Student: The target is adenine phosphoribosyltransferase from Clostridium botulinum: MNLKEHIRVIENFPKEGISFKDVTTILQDGKVLNYTIDKLAENLKDKKIDKIVGPEARGFLFGTPLAYKLGVGFVPVRKKGKLPYETISCKYDLEYGQDELQIHKDSIKKGDKVAIVDDLLATGGTIASVVKLVEELGGEVVNVSFVIELTDLKGKDKLEGYDINSLVQYNI

The starting binder is a nanobody: QLQLVESGGGLVQAGGSLRLSCTASGSTFKEGWFRQGPGKEREFVAVIDYIRGETYYVDSVKGRFTISRDNAKNTLYLQMNSLKSEDTAVYYCAARSIEEPRPIYWGKGTRVTVSS

Predicted starting complex, target first:
Amino acid sequence: MNLKEHIRVIENFPKEGISFKDVTTILQDGKVLNYTIDKLAENLKDKKIDKIVGPEARGFLFGTPLAYKLGVGFVPVRKKGKLPYETISCKYDLEYGQDELQIHKDSIKKGDKVAIVDDLLATGGTIASVVKLVEELGGEVVNVSFVIELTDLKGKDKLEGYDINSLVQYNI
Amino acid sequence: QLQLVESGGGLVQAGGSLRLSCTASGSTFKEGWFRQGPGKEREFVAVIDYIRGETYYVDSVKGRFTISRDNAKNTLYLQMNSLKSEDTAVYYCAARSIEEPRPIYWGKGTRVTVSS
């Protein structure tokens, strides 16, 4: 299956110069969704993952089925104030738009092998913050995976030293 | 180099409204507003991330401020309603450029003063 053919691309949306990648065409087709989750799982087969971690909202959409497929737990990362109970926080790498991201203190045990999953890698700031949260709890980030990577935005630069995988690449 | 020009600041009474504008000289994929009150560090106010299709606000302005844009004018707006004295600050437009995506570009700022 050519996954790129199943991603809706909307040119000049929401404004001129943006090529919006719409993953709902993956989600709404069971065959495409199954293929996508299977490809993410295949990249992790030799890593013995203890937890899958993903940020809201679209990281939940791919991370939860992946965790189910692998038989491991899924751990959400959410914006400040969204998770009840005891959390730790990481201020976003002073990029725009996000005050803090949070994870539950009790979600990752020291020595857990963690894969982080999101739908799209753009500039990498969100995922760099998720890595910090996992490592603060003593987890070992063994892989960072994405469905889509926008290579012109250089998000991999914020993730140097990590095993990074993306299923589909666009320039922008 | 992307250039950003803010306008629309001024003096307004508490409970009043004001709209800030920011015109960009080039293509952006992320645009937003920050503010710096007297003796305070610059803080996030609102942002639109066009790549991820997401809009965010700091909690203190939710329900009162609205970020938007006019694509034909390549202009970003911040509509500020129900203004409070705590909203007094210099407001900065900020953006990330498609052509040079690593740095954040900043406007010079526009002053908003909310009187009681």
């Amino acid at each position: 299956m050519n996954l790129k053919e199943h991603i809706r691309v909307i040119e000049n949306f929401p404004k001129e110069g943006i090529s919006f990648k719409d993953v709902t065409t993956i989600l709404q087709d069971g065959k495409v969704l199954n293929y996508t989750i299977d490809k993410l799982a295949e990249n992790l087969k030799d890593k013995k993952i203890d937890k899958i971690v993903g940020p809201e909202a679209r990281g939940f959409l791919f991370g939860t089925p992946l965790a189910y497929k692998l038989g491991v737990g899924f751990v959400p990362v959410r914006k400040k104030g969204k998770l009840p109970y005891e959390t730790i926080s990481c201020k976003y790498d002073l990029e725009y738009g996000q005050d803090e991201l949070q994870i539950h203190k009790d979600s990752i045990k020291k020595g857990d092998k963690v894969a982080i999953v999101d739908d799209l890698l753009a500039t990498g700031g969100t995922i760099a913050s998720v890595v910090k949260l996992v490592e603060e709890l003593g987890g070992e980030v063994v892989n960072v995976s994405f469905v889509i990577e926008l290579t012109d935005l250089k998000g991999k630069d914020k993730l140097e030293g990590y095993d990074i995988n993306s299923l589909v690449q666009y320039n922008i | 180099q992307l250039q950003l020009v803010e306008s629309g600041g001024g003096l307004v009474q508490a409970g009043g409204s004001l709209r800030l504008s920011c015109t960009a000289s080039g293509s952006t994929f992320k645009e937003g507003w920050f503010r710096q009150g007297p003796g305070k560090e610059r803080e996030f106010v609102a942002v639109i991330d066009y790549i991820r299709g997401e809009t965010y606000y700091v909690d203190s302005v939710k329900g009162r401020f609205t970020i938007s844009r006019d694509n034909a004018k390549n202009t970003l707006y911040l509509q500020m309603n129900s203004l409070k004295s705590e909203d007094t600050a210099v407001y900065y437009c900020a953006a990330r450029s498609i052509e040079e995506p690593r740095p954040i570009y900043w406007g010079k700022g526009t002053r908003v003063t909310v009187s009681s």

Tutor: All the structures and binding effects we discuss are computed predictions, not measurements.

Student: The first trial is E31Y, where binder Glu31 only grazes target Tyr96. Is it predicted to strengthen or weaken binding?

Tutor: To weaken it, so the starting sequence remains the working design. Tyr31 gains a backbone hydrogen bond to target Tyr96, but binder Val47 leaves that ring and binder Arg52 loses its hydrogen bond to target Leu120. Those losses may outweigh the gain.

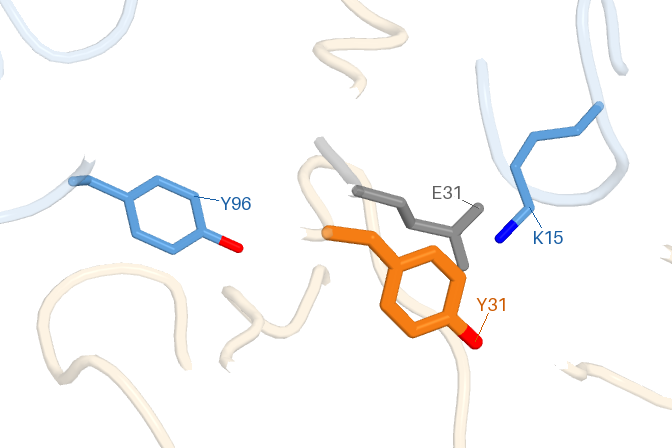
E31Y is shown with the old side chain gray, the new one orange, and target Lys15 and Tyr96 blue. Dashes in these pictures mark polar contacts in a single prediction; a bond that most other predictions lack is treated as absent in the text.

Student: Binder Ser27 brushes target Lys15, and binder Ala95 makes a backbone hydrogen bond to target Tyr96. Does S27M/A95I reduce the binder's hold?

Tutor: No, the predicted hold is about the same, and neither substitution is kept. Met27 rests against target Gly17, and binder Phe34 and Phe44 add packing, perhaps offsetting the lost backbone bonds from binder positions 94 and 95 to target Tyr96.

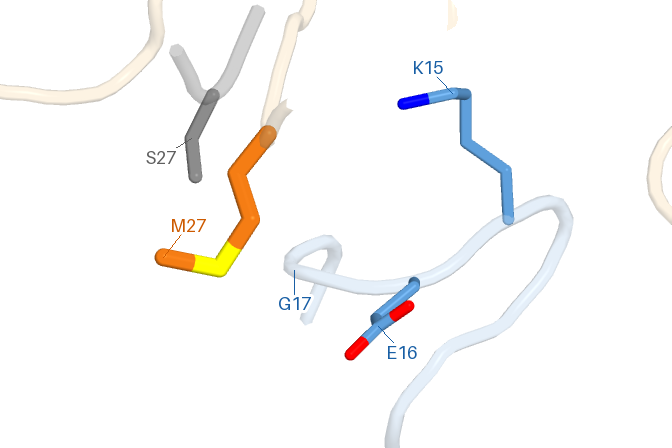
S27M is shown with target Lys15, Glu16 and Gly17.

Student: Binder Ile98 lies against target Gly17 and Ile172. What is the net effect of I98Y?

Tutor: A predicted gain in binding, making this the working design. Tyr98 keeps target Ile172 and trades Gly17 for Ile18 and Leu153, while binder Ile51 picks up target Leu120. The broad ring probably bridges these hydrophobic side chains better than isoleucine can.

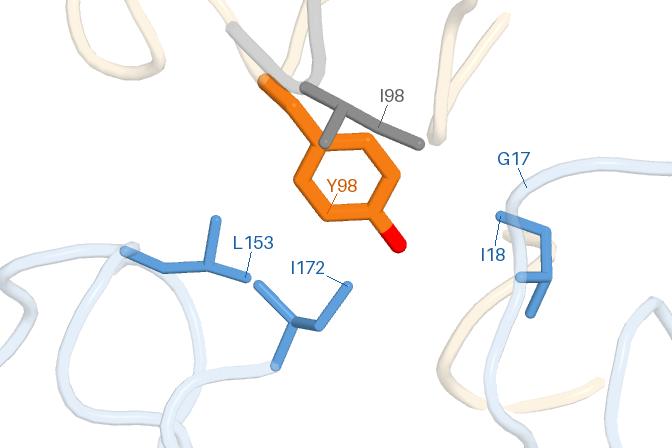
I98Y is shown with target Gly17, Ile18, Leu153 and Ile172.

Student: Binder Gly53 hardly reaches target Phe20, and binder Arg102 forms a salt bridge with target Asp157. What would you expect from G53N/R102S?

Tutor: Expect stronger binding, probably; both substitutions carry forward. Ser102 has no lasting target contact, but Asn53 nestles against target Phe13, Pro14 and Phe20. Filling that space may more than repay the lost bridge, though the trial doesn't separate the two changes.

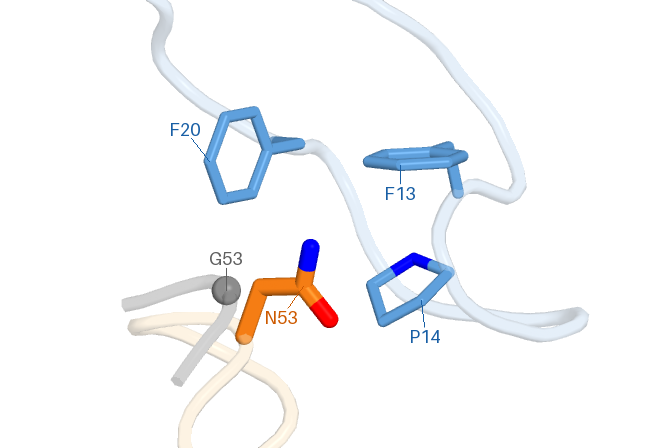
G53N is shown with target Phe13, Pro14 and Phe20.

Student: Near that asparagine, binder Ile51 touches target Leu120, Ala122 and Leu150, and binder Tyr56 touches target Lys79 and Asp99. Say we introduce I51W/N53Y/Y56E. Gain, loss, or no real change?

Tutor: A large predicted loss, so the working design stands. The variant has no reliable placement on the target, leaving no contacts to interpret. Two bulky rings might overcrowd the site, but that is conjecture.

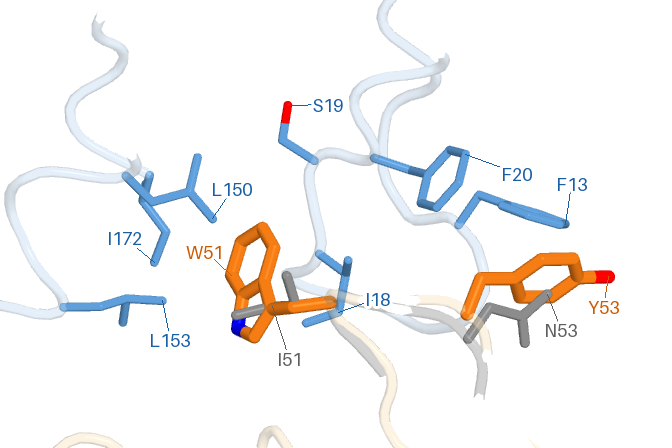
I51W/N53Y is shown with target residues including Phe13, Ile18, Phe20 and Leu150.

Student: Binder Tyr50 sits against target Pro14, Lys15 and Ile18, while binder Thr55 and Pro103 make no consistent contact. Does Y50F/T55I/P103K render the binder less effective?

Tutor: No, it is predicted to bind more effectively and becomes the working design. Phe50 keeps the same partners without the hydroxyl, and neither Ile55 nor Lys103 settles against the target, so the contacts don't explain the improvement.

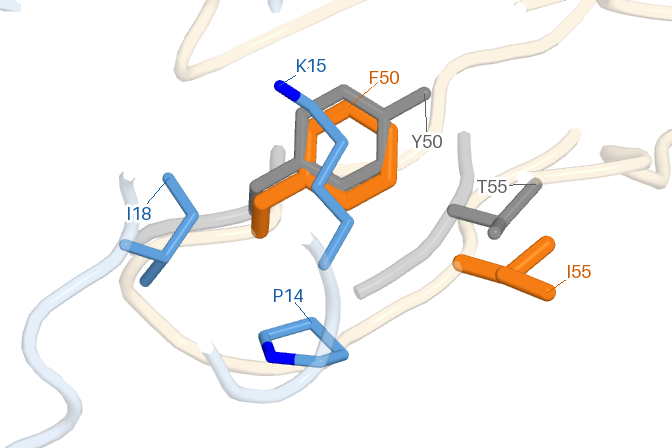
Y50F/T55I is shown with target Pro14, Lys15 and Ile18.

Student: Binder Phe29 touches target Thr123 and Leu153. Binder Arg52 forms salt bridges with target Asp118 and Asp119, plus backbone hydrogen bonds with Arg58 and Leu120. Is F29W/R52G predicted to strengthen or weaken binding?

Tutor: To weaken it greatly, and it is dropped. Trp29 keeps phenylalanine's partners, but Gly52 merely skims target Phe20 and Arg58. Removing the long, positive side chain that reaches the aspartates is the likeliest cause, although tryptophan could contribute.

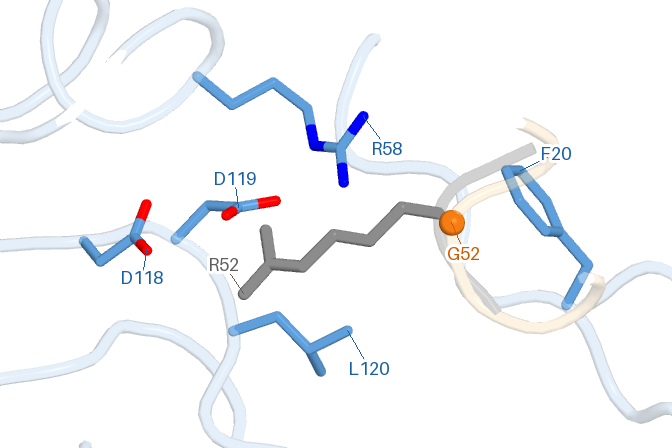
R52G is shown with target Phe20, Arg58, Asp118, Asp119 and Leu120.

Student: Binder Arg96 touches target Thr123 near the like-charged Lys158, while binder Asn53 and Tyr98 cover the target's Phe13 and Ile18 patches, respectively. Does N53A/R96K/Y98I reduce the hold?

Tutor: Yes, the modelled hold is reduced, so nothing is kept. Lys96 shifts to target Tyr96, Ala53 retains only target Phe20, and Ile98 only target Ile172. Thinner packing plausibly contributes, in line with the earlier advantage of tyrosine at 98.

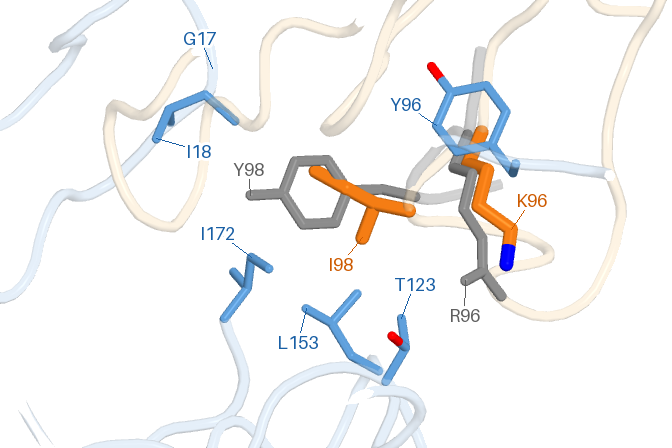
R96K/Y98I is shown with target Gly17, Ile18, Tyr96, Thr123, Leu153 and Ile172.

Student: Binder Glu54 forms a salt bridge with target Arg58, and binder Phe50 and Tyr98 both touch target Ile18. What is the net effect of F50Y/E54R/Y98L?

Tutor: A net loss in predicted binding, leaving the working design unchanged. Tyr50 keeps the same contacts, but Arg54 puts positive charge beside target Arg58, and Leu98 scarcely reaches the hydrophobic patch. Repulsion and poorer packing may both matter.

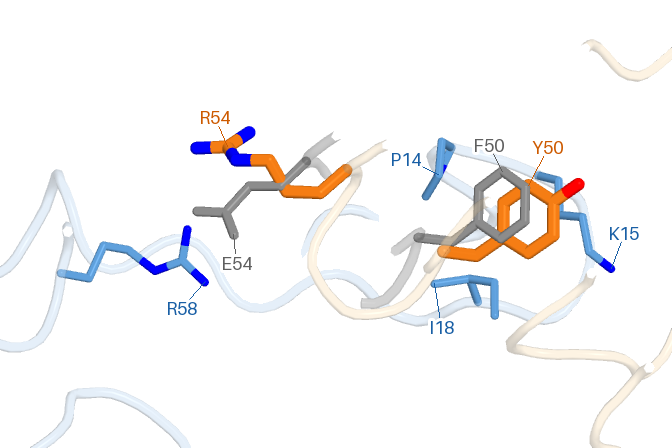
F50Y/E54R is shown with target Pro14, Lys15, Ile18 and Arg58.

Student: Binder Ile104 rests against target Glu95 and Tyr96. What would you expect from I104L?

Tutor: Expect roughly unchanged binding; isoleucine stays. Leu104 touches the same residues, although binder Arg96 loses target Thr123. Similar size and hydrophobicity seem to suffice here, despite the different branching.

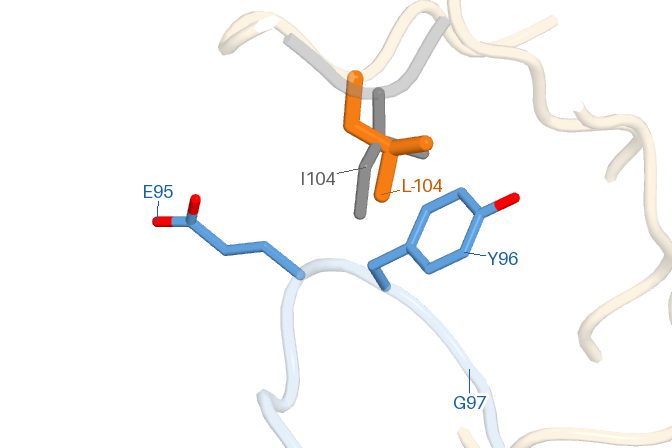
I104L is shown with target Glu95, Tyr96 and Gly97.

Student: In the working design, Arg96 touches target Thr123, and binder Pro101 touches target Leu153. Say we introduce R96H/P101L. Gain, loss, or no real change?

Tutor: A large computed loss, so both are discarded. His96 moves to target Tyr96, while Leu101 still meets target Leu153. These modest shifts don't explain the size of the drop; arginine's reach or proline's rigidity may support the loop's shape.

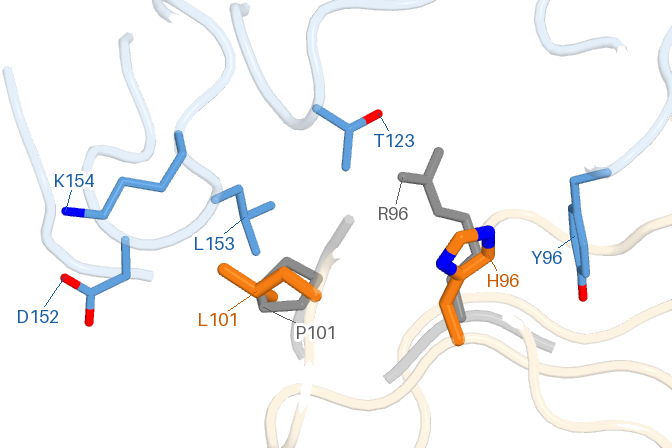
R96H/P101L is shown with target Tyr96, Thr123, Asp152, Leu153 and Lys154.

Student: Binder Thr28 hydrogen-bonds to target Lys15, and binder Phe29 and Tyr98 share target Leu153. Does T28Q/F29T/Y98L make the binder less effective?

Tutor: Yes, far less in the prediction, and it is set aside. Gln28 touches target Lys15 without the hydrogen bonds, while Thr29 and Leu98 make only glancing contacts. Losing both rings probably strips away important hydrophobic packing.

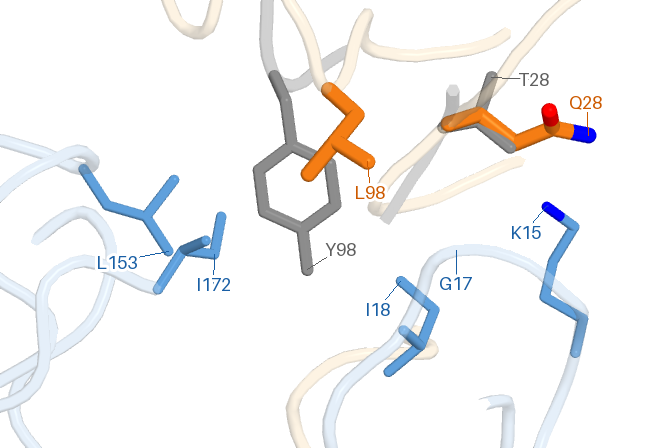
T28Q/Y98L is shown with target Lys15, Gly17, Ile18, Leu153 and Ile172.

Student: Binder Phe50 lies along target Pro14, Lys15 and Ile18, binder Arg52 pairs with the target aspartates, and binder Tyr56 touches target Lys79 and Asp99. Is F50E/R52D/Y56K predicted to strengthen or weaken binding?

Tutor: To weaken it sharply, so the working design stays. Glu50 and Asp52 form salt bridges with target Lys15 and Arg58, respectively, but the bridges to target Asp118 and Asp119 vanish, and Lys56 faces the positive target Lys79. The new charge pairs apparently cannot compensate.

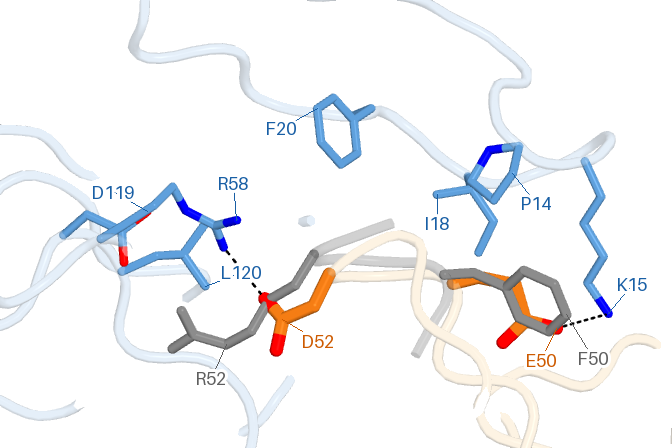
F50E/R52D is shown with target residues including Lys15, Arg58 and Asp119.

Student: Binder Glu31 now grazes target Lys15, and binder Tyr98 spans target Ile18, Leu153 and Ile172. Does E31M/Y98I loosen the hold?

Tutor: Yes, the predicted hold is weaker, and neither is retained. Met31 finds no stable partner, Ile98 keeps only target Ile172, and binder Thr28 loses a hydrogen bond to target Lys15. The missing ring is again a plausible contributor.

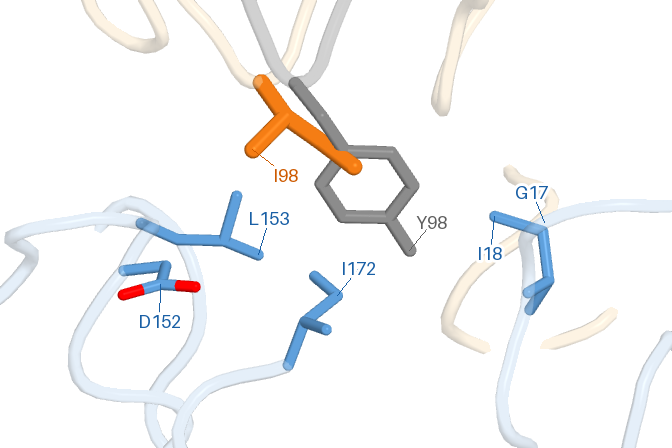
Y98I is shown with target Gly17, Ile18, Asp152, Leu153 and Ile172.

Student: Say we introduce R96G/P101I, replacing the binder arginine against target Thr123 and the proline against target Leu153. Gain, loss, or no real change?

Tutor: A large predicted loss, and it isn't carried forward. The bound arrangement is too uncertain to assign contacts. Adding glycine while removing proline could make the loop too flexible, but neither substitution can be singled out.

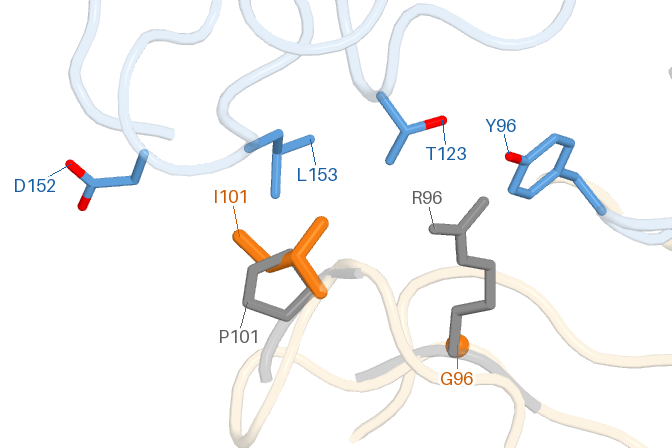
R96G/P101I is laid onto the working design's pose beside target Tyr96, Thr123, Asp152 and Leu153.

Student: Which design comes out best overall?

Tutor: The one carrying Y50F/G53N/T55I/I98Y/R102S/P103K, which has a confidently modelled interface and is predicted to bind far better than the start: QLQLVESGGGLVQAGGSLRLSCTASGSTFKEGWFRQGPGKEREFVAVIDFIRNEIYYVDSVKGRFTISRDNAKNTLYLQMNSLKSEDTAVYYCAARSYEEPSKIYWGKGTRVTVSS

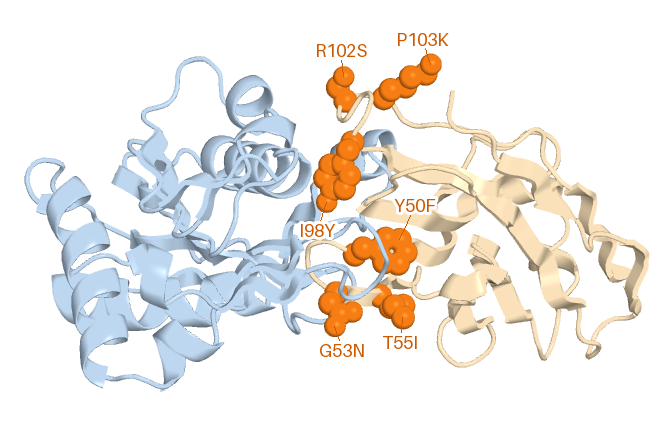
The final complex shows the target in pale blue and the binder in pale orange, with changed side chains as orange spheres.

Student: So what does this target want from a binder?

Tutor: The predictions most clearly favor tyrosine at binder position 98, spanning target Ile18, Leu153 and Ile172. Other preferences rest on combined substitutions and are less certain. They favor charges matched to their neighbors: binder Arg52 reaching target Asp118 and Asp119, and binder Glu54 beside target Arg58.

For packing, they favor binder Phe29 against target Thr123 and Leu153, binder Ile51 against target Leu120 and Leu150, and binder Tyr56 against target Lys79. The target loop around Pro14 and Lys15 is covered by binder Phe50 and Asn53, with Thr28 supplying hydrogen bonds. Binder position 104 accepts either isoleucine or leucine.

They disfavor swapping binder Tyr98 for a smaller aliphatic residue, removing or reversing the charge at 52, reversing it at 54, putting bulky rings at both 51 and 53, and replacing Arg96 and Pro101 together.